A binder for this site on a polymerase nucleotidyl transferase domain-containing protein from Bacteroidota faces a surface of mixed chemistry. Aromatic and aliphatic side chains lie among charged residues and exposed backbone, and covering the greasy parts risks cutting polar groups off from water without giving them a new partner.

The target sequence: MDKSEALRISKGYLQRVRNSDLEFSEAWLFGSFAKGNQHDNSDIDLAIVLNSNTNHTFETEVKLMVIRKGEETIIEPHAFTKEEFDFRVPIVGQILKYGIKIEI

The starting binder, a nanobody: EVQLVESGGGLVQPGGSLRLSCAASGRTSSIKSMAWYRQAPGKGRELVAGIDGDGGTYYADSVKGRFTISRDNAKNTLYLQMNSLRPEDTAVYYCAASIYLFWFLRLATPDWFSYWGQGTLVTVSS

Co-folded model of the target and the binder:
């Protein structure tokens, strides 16, 4: 699986999330697929930046996992509030520097 | 800003016990999870144990059943009780704190943690 296929799978998943009760403003592909150093067992890492009215709880994380379907089960979703999506945190800096923002 | 200070390291014989402490100060209300990492000479930092804001815990397989992570919210202090210590537990132990809530702590690489202590040395030898 390459970056283009990871993006296709991610877009289908994100459309399903948008059709659910979870509101988000941004989504980013990051990790190995964004960097191009993925292997056969790599997960698709997605950062999902929630709208300001959406709480980030354990239930939020579970919902993002259970929405996955078919080939989407290799997606590892990671929810952030806008406040949590702060470039001064190392992982967010990596996402903003090397990640691919996904059109929704 | 958050400051983390570890203490409790030292020299101990195999089979012995140590308790590490990590005192957090500053803007600690933003912290959602804390963890202990360790680093042996010439190796990268590895996750040892973690605890989230809801009290959920994670342990690396190599320490499960021997180590216990806990937190005292009133004192803003994280603990690691280390029992049945082995020579391979010899490392510098680091306290780390994150503004993120984790439910898959096994996926928590060091990049997810904003705050780190200076480390405390644990040496296990006969």
């Amino acid at each position: 699986m390459d970056k283009s296929e990871a993006l296709r799978i991610s877009k289908g998943y994100l459309q399903r999330v948008r059709n659910s009760d979870l509101e988000f403003s941004e989504a980013w592909l990051f990790g190995s697929f964004a960097k191009g150093n993925q292997h056969d067992n790599s997960d698709i890492d997605l950062a999902i930046v929630l709208n300001s009215n959406t709480n980030h709880t354990f239930e939020t994380e579970v919902k993002l996992m259970v929405i996955r379907k078919g080939e989407e089960t290799i997606i590892e979703p990671h929810a952030f509030t806008k406040e949590e999506f702060d470039f001064r945190v190392p992982i967010v800096g990596q996402i903003l520097k090397y990640g691919i923002k996904i059109e929704i | 800003e958050v400051q983390l200070v570890e203490s409790g390291g030292g020299l101990v014989q195999p089979g012995g016990s140590l308790r590490l402490s990590c005192a957090a100060s500053g803007r600690t209300s933003s912290i959602k999870s804390m963890a202990w990492y360790r680093q042996a000479p010439g190796k990268g930092r590895e996750l040892v144990a973690g605890i989230d804001g809801d009290g959920g815990t994670y342990y690396a397989d190599s320490v499960k059943g021997r180590f216990t992570i806990s937190r005292d919210n009133a004192k803003n202090t994280l603990y690691l009780q280390m029992n049945s210590l082995r020579p391979e537990d010899t490392a510098v132990y680091y306290c780390a704190a994150s503004i993120y809530l984790f439910w898959f702590l096994r996926l928590a690489t060091p990049d997810w943690f904003s705050y780190w202590g200076q480390g405390t040395l644990v040496t296990v030898s006969s």

All structures and outcomes here are predicted by a model, and none has been measured. Residues are numbered sequentially along each chain, not by an antibody scheme. Each mutant is made from the best design so far and compared with it.

The first mutant, S98V, replaces a serine in the binder's CDR3 loop that has no steady contact with the target. Computed binding goes down sharply, and the model cannot place the binder reliably. Contacts do not explain this, though a branched valine may disturb the loop's shape.

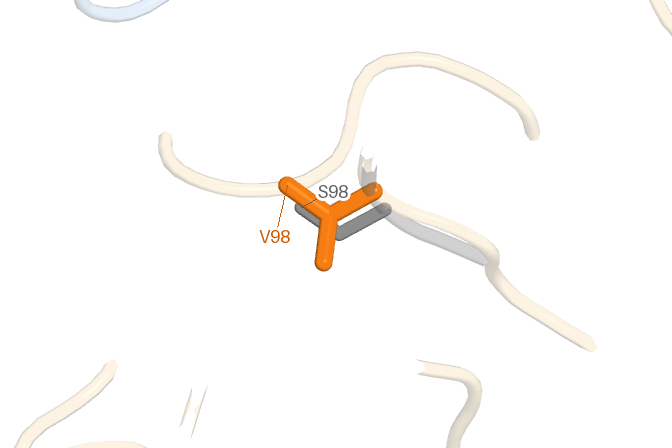
The S98V site, with no target residue near enough to draw; close-ups show the old side chain in gray, the new one in orange and target residues in blue. The close-ups each come from a single predicted structure, whose polar contacts are dashed; the text follows the consensus of the predictions, so the two can differ.

F113I changes a CDR3 phenylalanine that only grazes the target's P90. Computed binding stays about level, and the phenylalanine is kept. Isoleucine brushes target V89 and P90. Elsewhere, binder K32 loses its salt bridge to target E84 and binder F104 leaves target M65, which suggests that neither contact is essential.

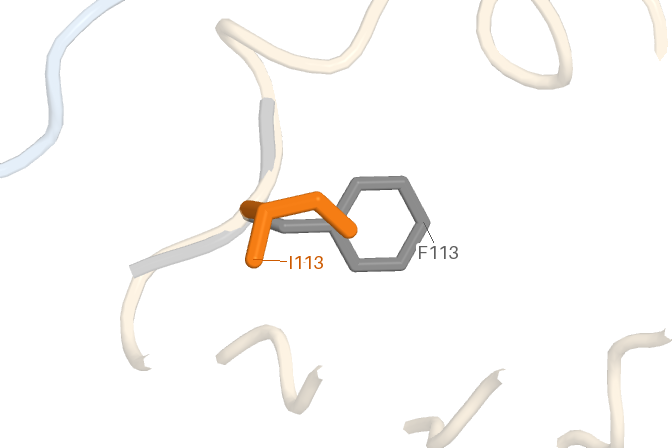
The F113I site, with no target residue close enough to show.

D111V alters a CDR3 aspartate that rests against target P90 and I91 and shares a backbone-to-backbone hydrogen bond with I91. Computed binding falls steeply. No dependable bound arrangement emerges, although valine has the same backbone groups, so the aspartate side chain may help hold this stretch in position.

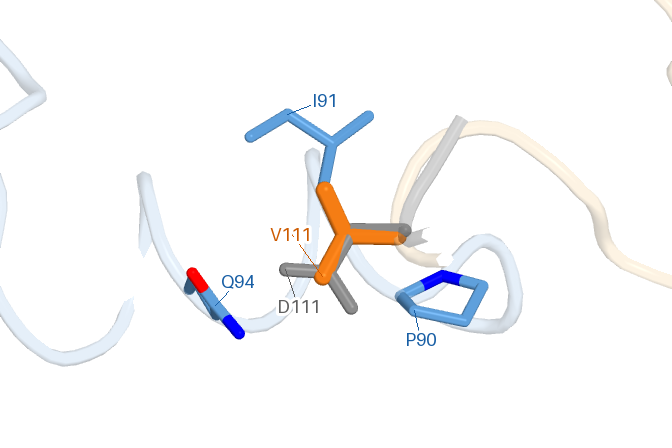
D111V beside target P90, I91 and Q94.

F113W puts tryptophan in place of the binder phenylalanine that skims target P90. The result is a large drop in computed binding, with no well-defined complex. Since isoleucine is tolerated here, the larger double ring may be more than the loop can accommodate.

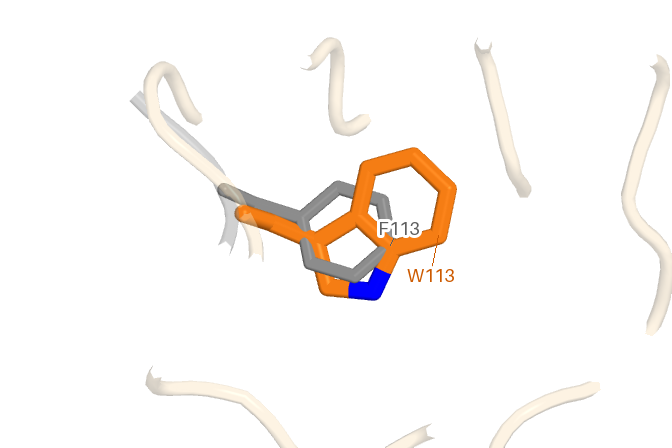
The F113W site, with no target residue within drawing range.

In W103Y, the residue replaced is a CDR3 tryptophan lying against target F58 and V62. Computed binding goes up markedly, making this the best design so far. The binder shifts, and the tyrosine meets target H56, T57, F58 and E61. Binder I99 gains contact with target R88, while binder Y100 reaches target H56 and moves its hydrogen bond from the backbone of E84 to that of A79. Binder F104 and D111 give up contacts with target M65 and P90, respectively. The smaller ring probably lets the whole loop settle into a better fit.

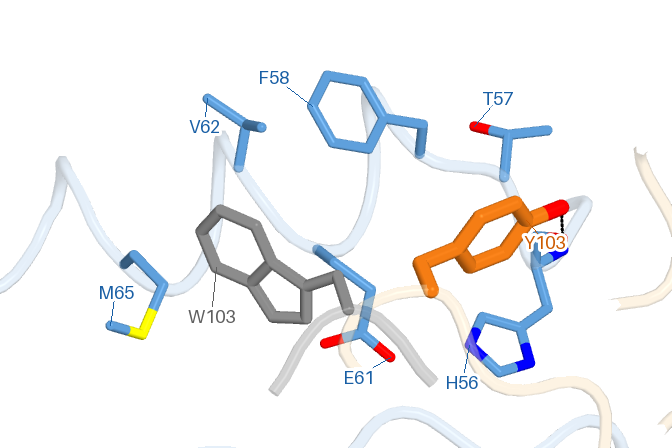
W103Y among target H56, T57, F58, E61, V62 and M65.

With W103Y carried forward, Y100D replaces a CDR3 tyrosine that touches target H56, F80, E84 and V89 and hydrogen-bonds to the A79 backbone. Computed binding plunges, and the binder's placement becomes uncertain. Aspartate removes the ring and would bring a negative charge near target E84, both likely costs.

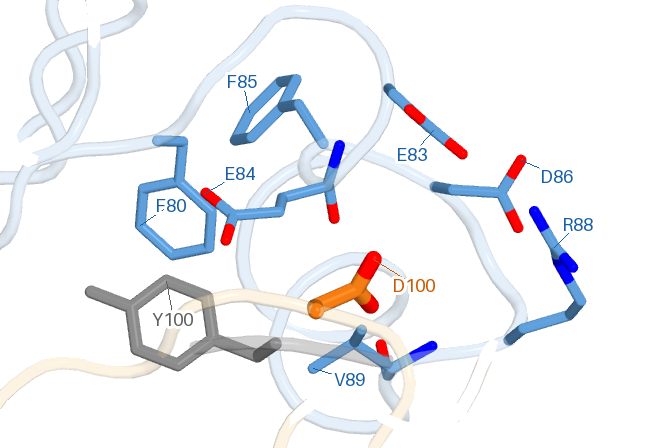
Y100D laid onto the earlier design's pose, with target residues including F80, E84 and V89.

Y100Q exchanges the same tyrosine, with its packing and its bond to target A79, for a neutral amide. Computed binding again goes far down, leaving no trustworthy complex. Negative charge therefore seems not to be the only problem: glutamine can donate a hydrogen bond, but has less reach and less nonpolar surface than tyrosine.

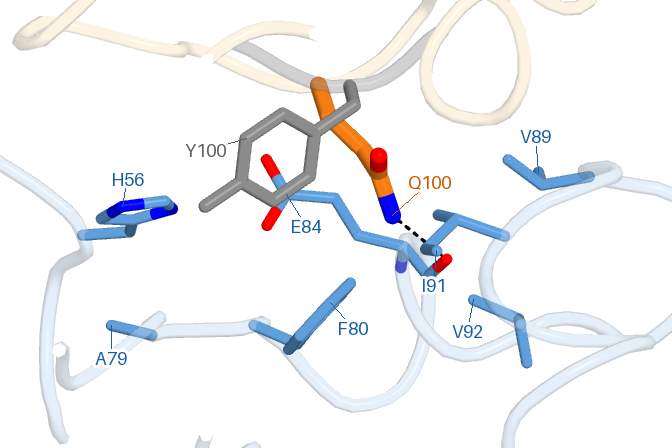
Y100Q with target residues including H56, A79, F80, E84 and V89.

Y100L puts a purely hydrophobic side chain where the tyrosine meets target F80 and its neighbours. The loss in computed binding is large. Leucine still touches target F80, E84 and V89, but misses H56 and cannot make the bond to A79. Binder I99 and S114 also lose hold of target R88. Greasy contact alone appears insufficient.

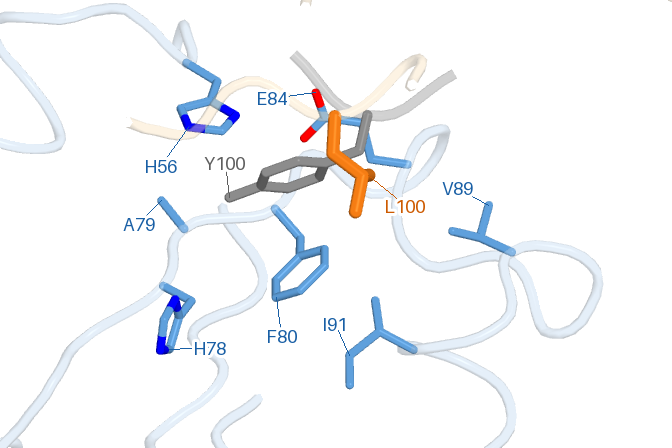
Y100L with target residues including H56, A79, F80, E84 and V89.

A108L enlarges a CDR3 alanine that makes no lasting contact with the target. Computed binding goes down, so the alanine stays. Leucine finds no steady partner either, and although binder F104 gains contact with target V62, the contacts leave the decline unexplained.

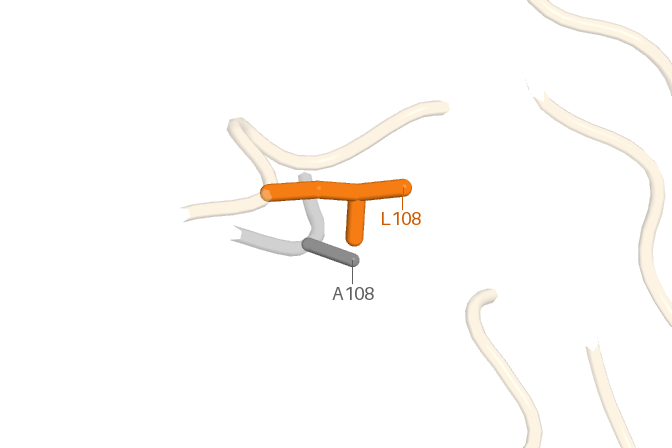
The A108L site, with no target residue near enough to draw.

Y100K swaps the binder tyrosine that spans target H56, A79, F80, E84 and V89 for lysine. Computed binding goes down, though less than with the earlier replacements here. Lysine keeps the hydrogen bond to target A79 and lies against F80 and E84, but misses H56 and V89. A long carbon chain ending in a donor plausibly imitates part of what tyrosine does.

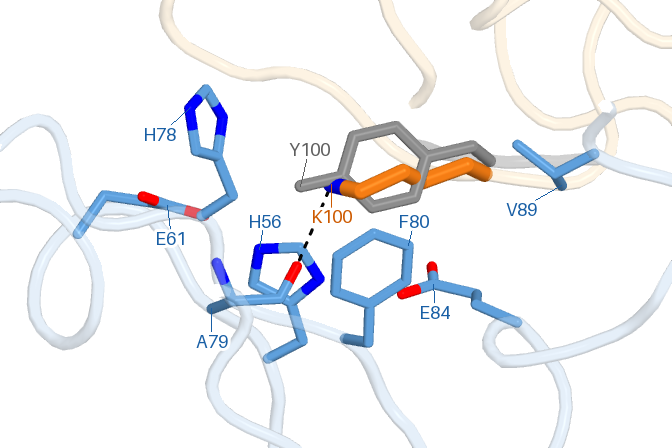
Y100K with target residues including H56, A79, F80, E84 and V89.

S114R changes a CDR3 serine that hydrogen-bonds to the backbone of target R88. Computed binding hardly moves, and the substitution is not kept. Arginine forms a salt bridge with target D86 and lies along R88 and V89, but brings its positive charge close to that of R88. Other contacts rearrange too, with binder Y100 bonding to the target backbone at E84 instead of A79. Gains and losses seem to cancel.

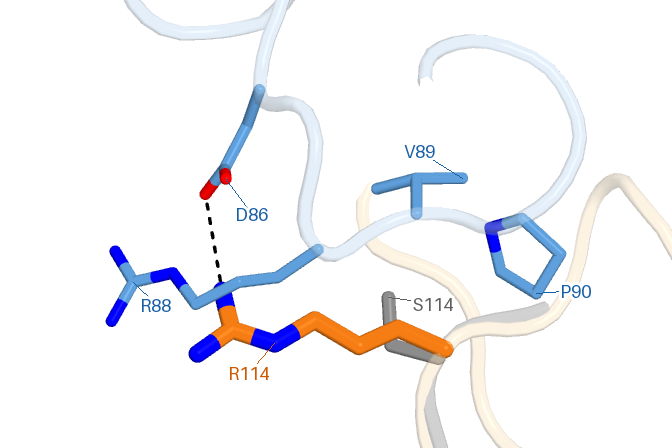
S114R beside target D86, R88, V89 and P90.

D111G removes the side chain of the binder aspartate, which in the best design so far touches target I91, pairs with its backbone and hydrogen-bonds to target Q94. Computed binding goes down heavily. Only the backbone bond survives. Together with the valine result, this suggests that the side chain itself matters, and glycine may also loosen the loop.

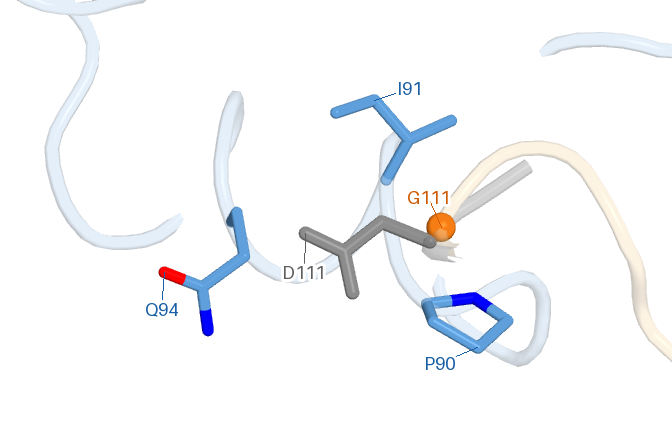
D111G beside target P90, I91 and Q94.

S114F places an aromatic ring where the binder's serine bonds to the target R88 backbone. A steep fall in computed binding follows, and the model finds no convincing way to seat the binder. Arginine is tolerated, so the likelier difficulty is the ring's rigidity or lack of polarity, rather than size alone.

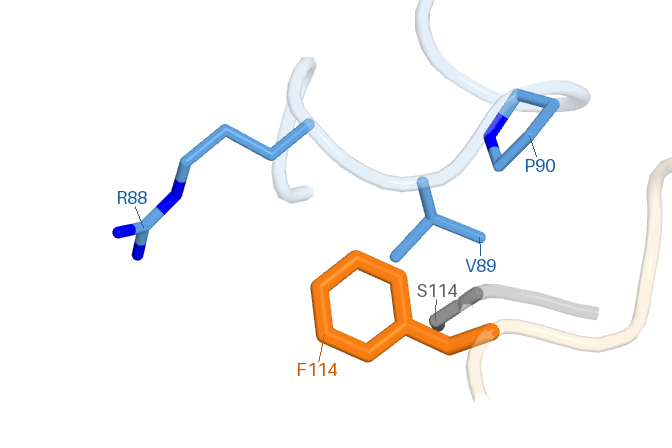
S114F beside target R88, V89 and P90.

Y100H substitutes a smaller, more polar ring for the tyrosine that bonds to target A79 and touches H56, F80, E84 and V89. Computed binding drops a long way. Of those partners, histidine retains only F80. Nearby binder residues lose contacts with target R88, E84 and T57, although binder F104 regains target M65. Aromatic character apparently does little here without tyrosine's reach.

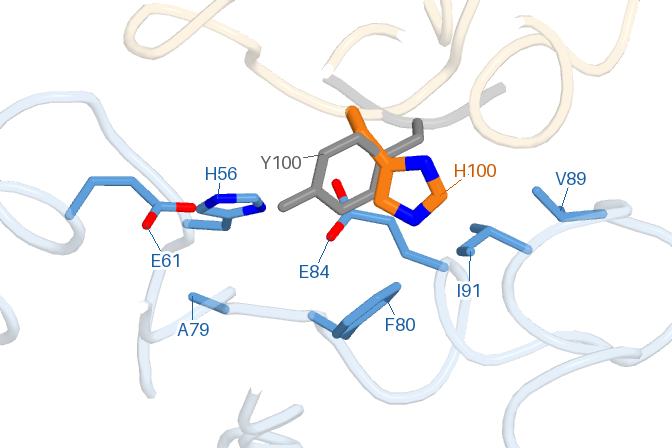
Y100H with target residues including H56, A79, F80, E84 and V89.

Y103N trades the binder ring resting on target H56, T57, F58 and E61 for a short amide. This sends computed binding far down. Asparagine makes no steady contact, the binder shifts, and the contacts that binder I99 and Y100 gained with W103Y disappear. The ring at 103 thus seems to set the position of its neighbours as well.

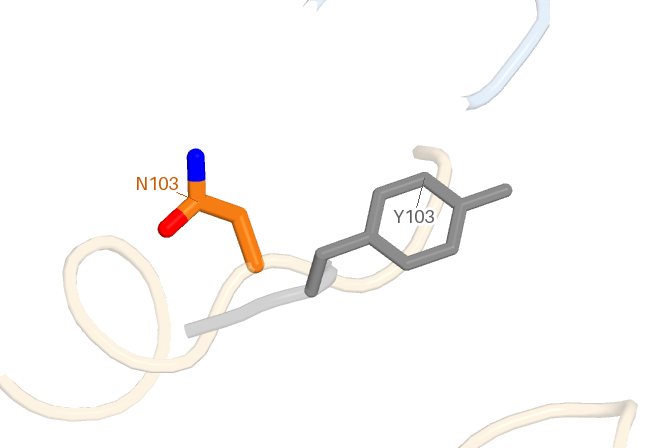
Y103N with the old binder laid onto the new pose and no target residue close enough to draw.

L101N replaces a CDR3 leucine whose backbone hydrogen-bonds to target E84. Computed binding goes up, and this mutant becomes the best design so far. Asparagine keeps that bond, and the gains appear around it: binder Y100 hydrogen-bonds to target E61, binder F102 meets target H78, and binder F104 meets target M65. The effect is probably indirect, perhaps because asparagine favors a backbone shape that presents its neighbours better.

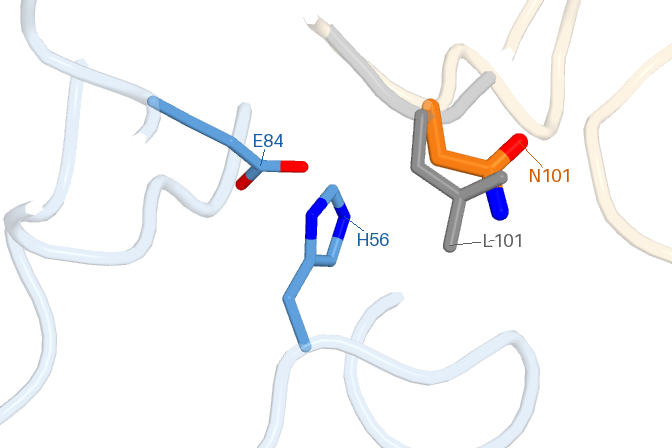
L101N beside target H56 and E84.

On the design carrying W103Y/L101N, D52N neutralizes a CDR2 aspartate with no steady target contact. Computed binding is essentially unchanged, and the aspartate is retained. Asparagine also has no regular partner, while binder S114 picks up contacts with target R88 and P90. The charge at this position seems to matter little.

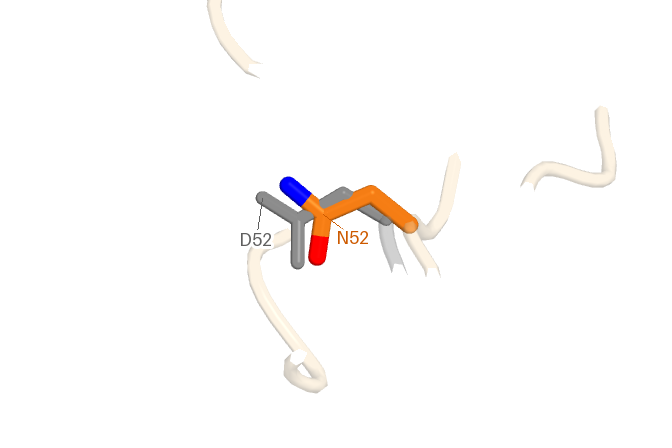
The D52N site, with no target residue close enough to show.

Y103F removes the hydroxyl from the binder tyrosine, which now lies against target H56, T57 and F58. Computed binding rises, and the substitution is kept. Phenylalanine touches the same residues, so contacts alone do not account for the gain. One possibility is that the hydroxyl was partly shielded from water without a hydrogen bond in return.

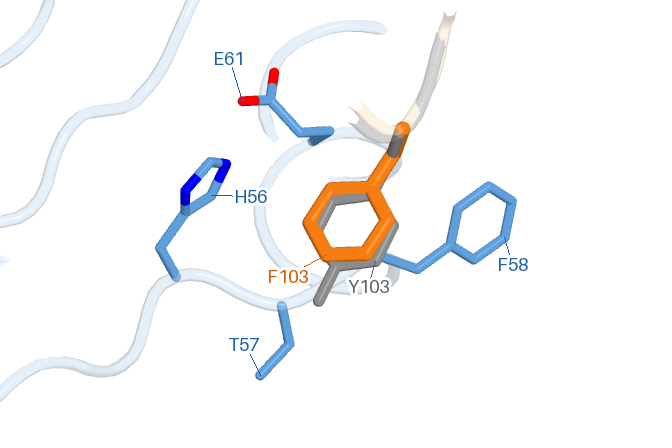
Y103F among target H56, T57, F58 and E61.

The best design overall carries L101N/W103F relative to the start. Its computed binding is far higher, and its interface is predicted with confidence.

Its sequence: EVQLVESGGGLVQPGGSLRLSCAASGRTSSIKSMAWYRQAPGKGRELVAGIDGDGGTYYADSVKGRFTISRDNAKNTLYLQMNSLRPEDTAVYYCAASIYNFFFLRLATPDWFSYWGQGTLVTVSS

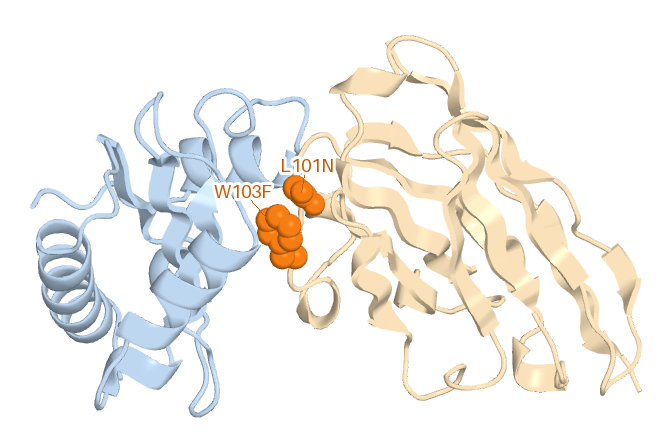
The whole final complex, with the target in pale blue, the binder in pale orange and the side chains that differ from the start as orange spheres.

Against this target, the predictions favor an interface carried by CDR3, with aromatic packing supported by hydrogen bonds to the target's backbone. Binder position 100 does best with tyrosine, which covers target H56, F80, E84 and V89 while bonding to E61 and the A79 backbone. Position 103 prefers a single six-membered ring against target H56, T57 and F58, with phenylalanine ahead of tyrosine and both well ahead of tryptophan or asparagine. Aspartate is favored at 111, beside target I91, and asparagine over leucine at 101. Serine suffices at 114 to bond to the target R88 backbone.

The rest of the modelled interface comes from binder W112 on target F30, H78, F80 and I91, binder I99 on target R88 and V89, binder F102 on target H78, and binder F104 on target F58 and E61, though no mutant tests these positions. In the binder, the predictions argue against side chains at 100 that lack tyrosine's ring or reach, valine or glycine at 111, and the added bulk of valine at 98, leucine at 108, tryptophan at 113 or phenylalanine at 114, even where the original residue has little or no contact with the target.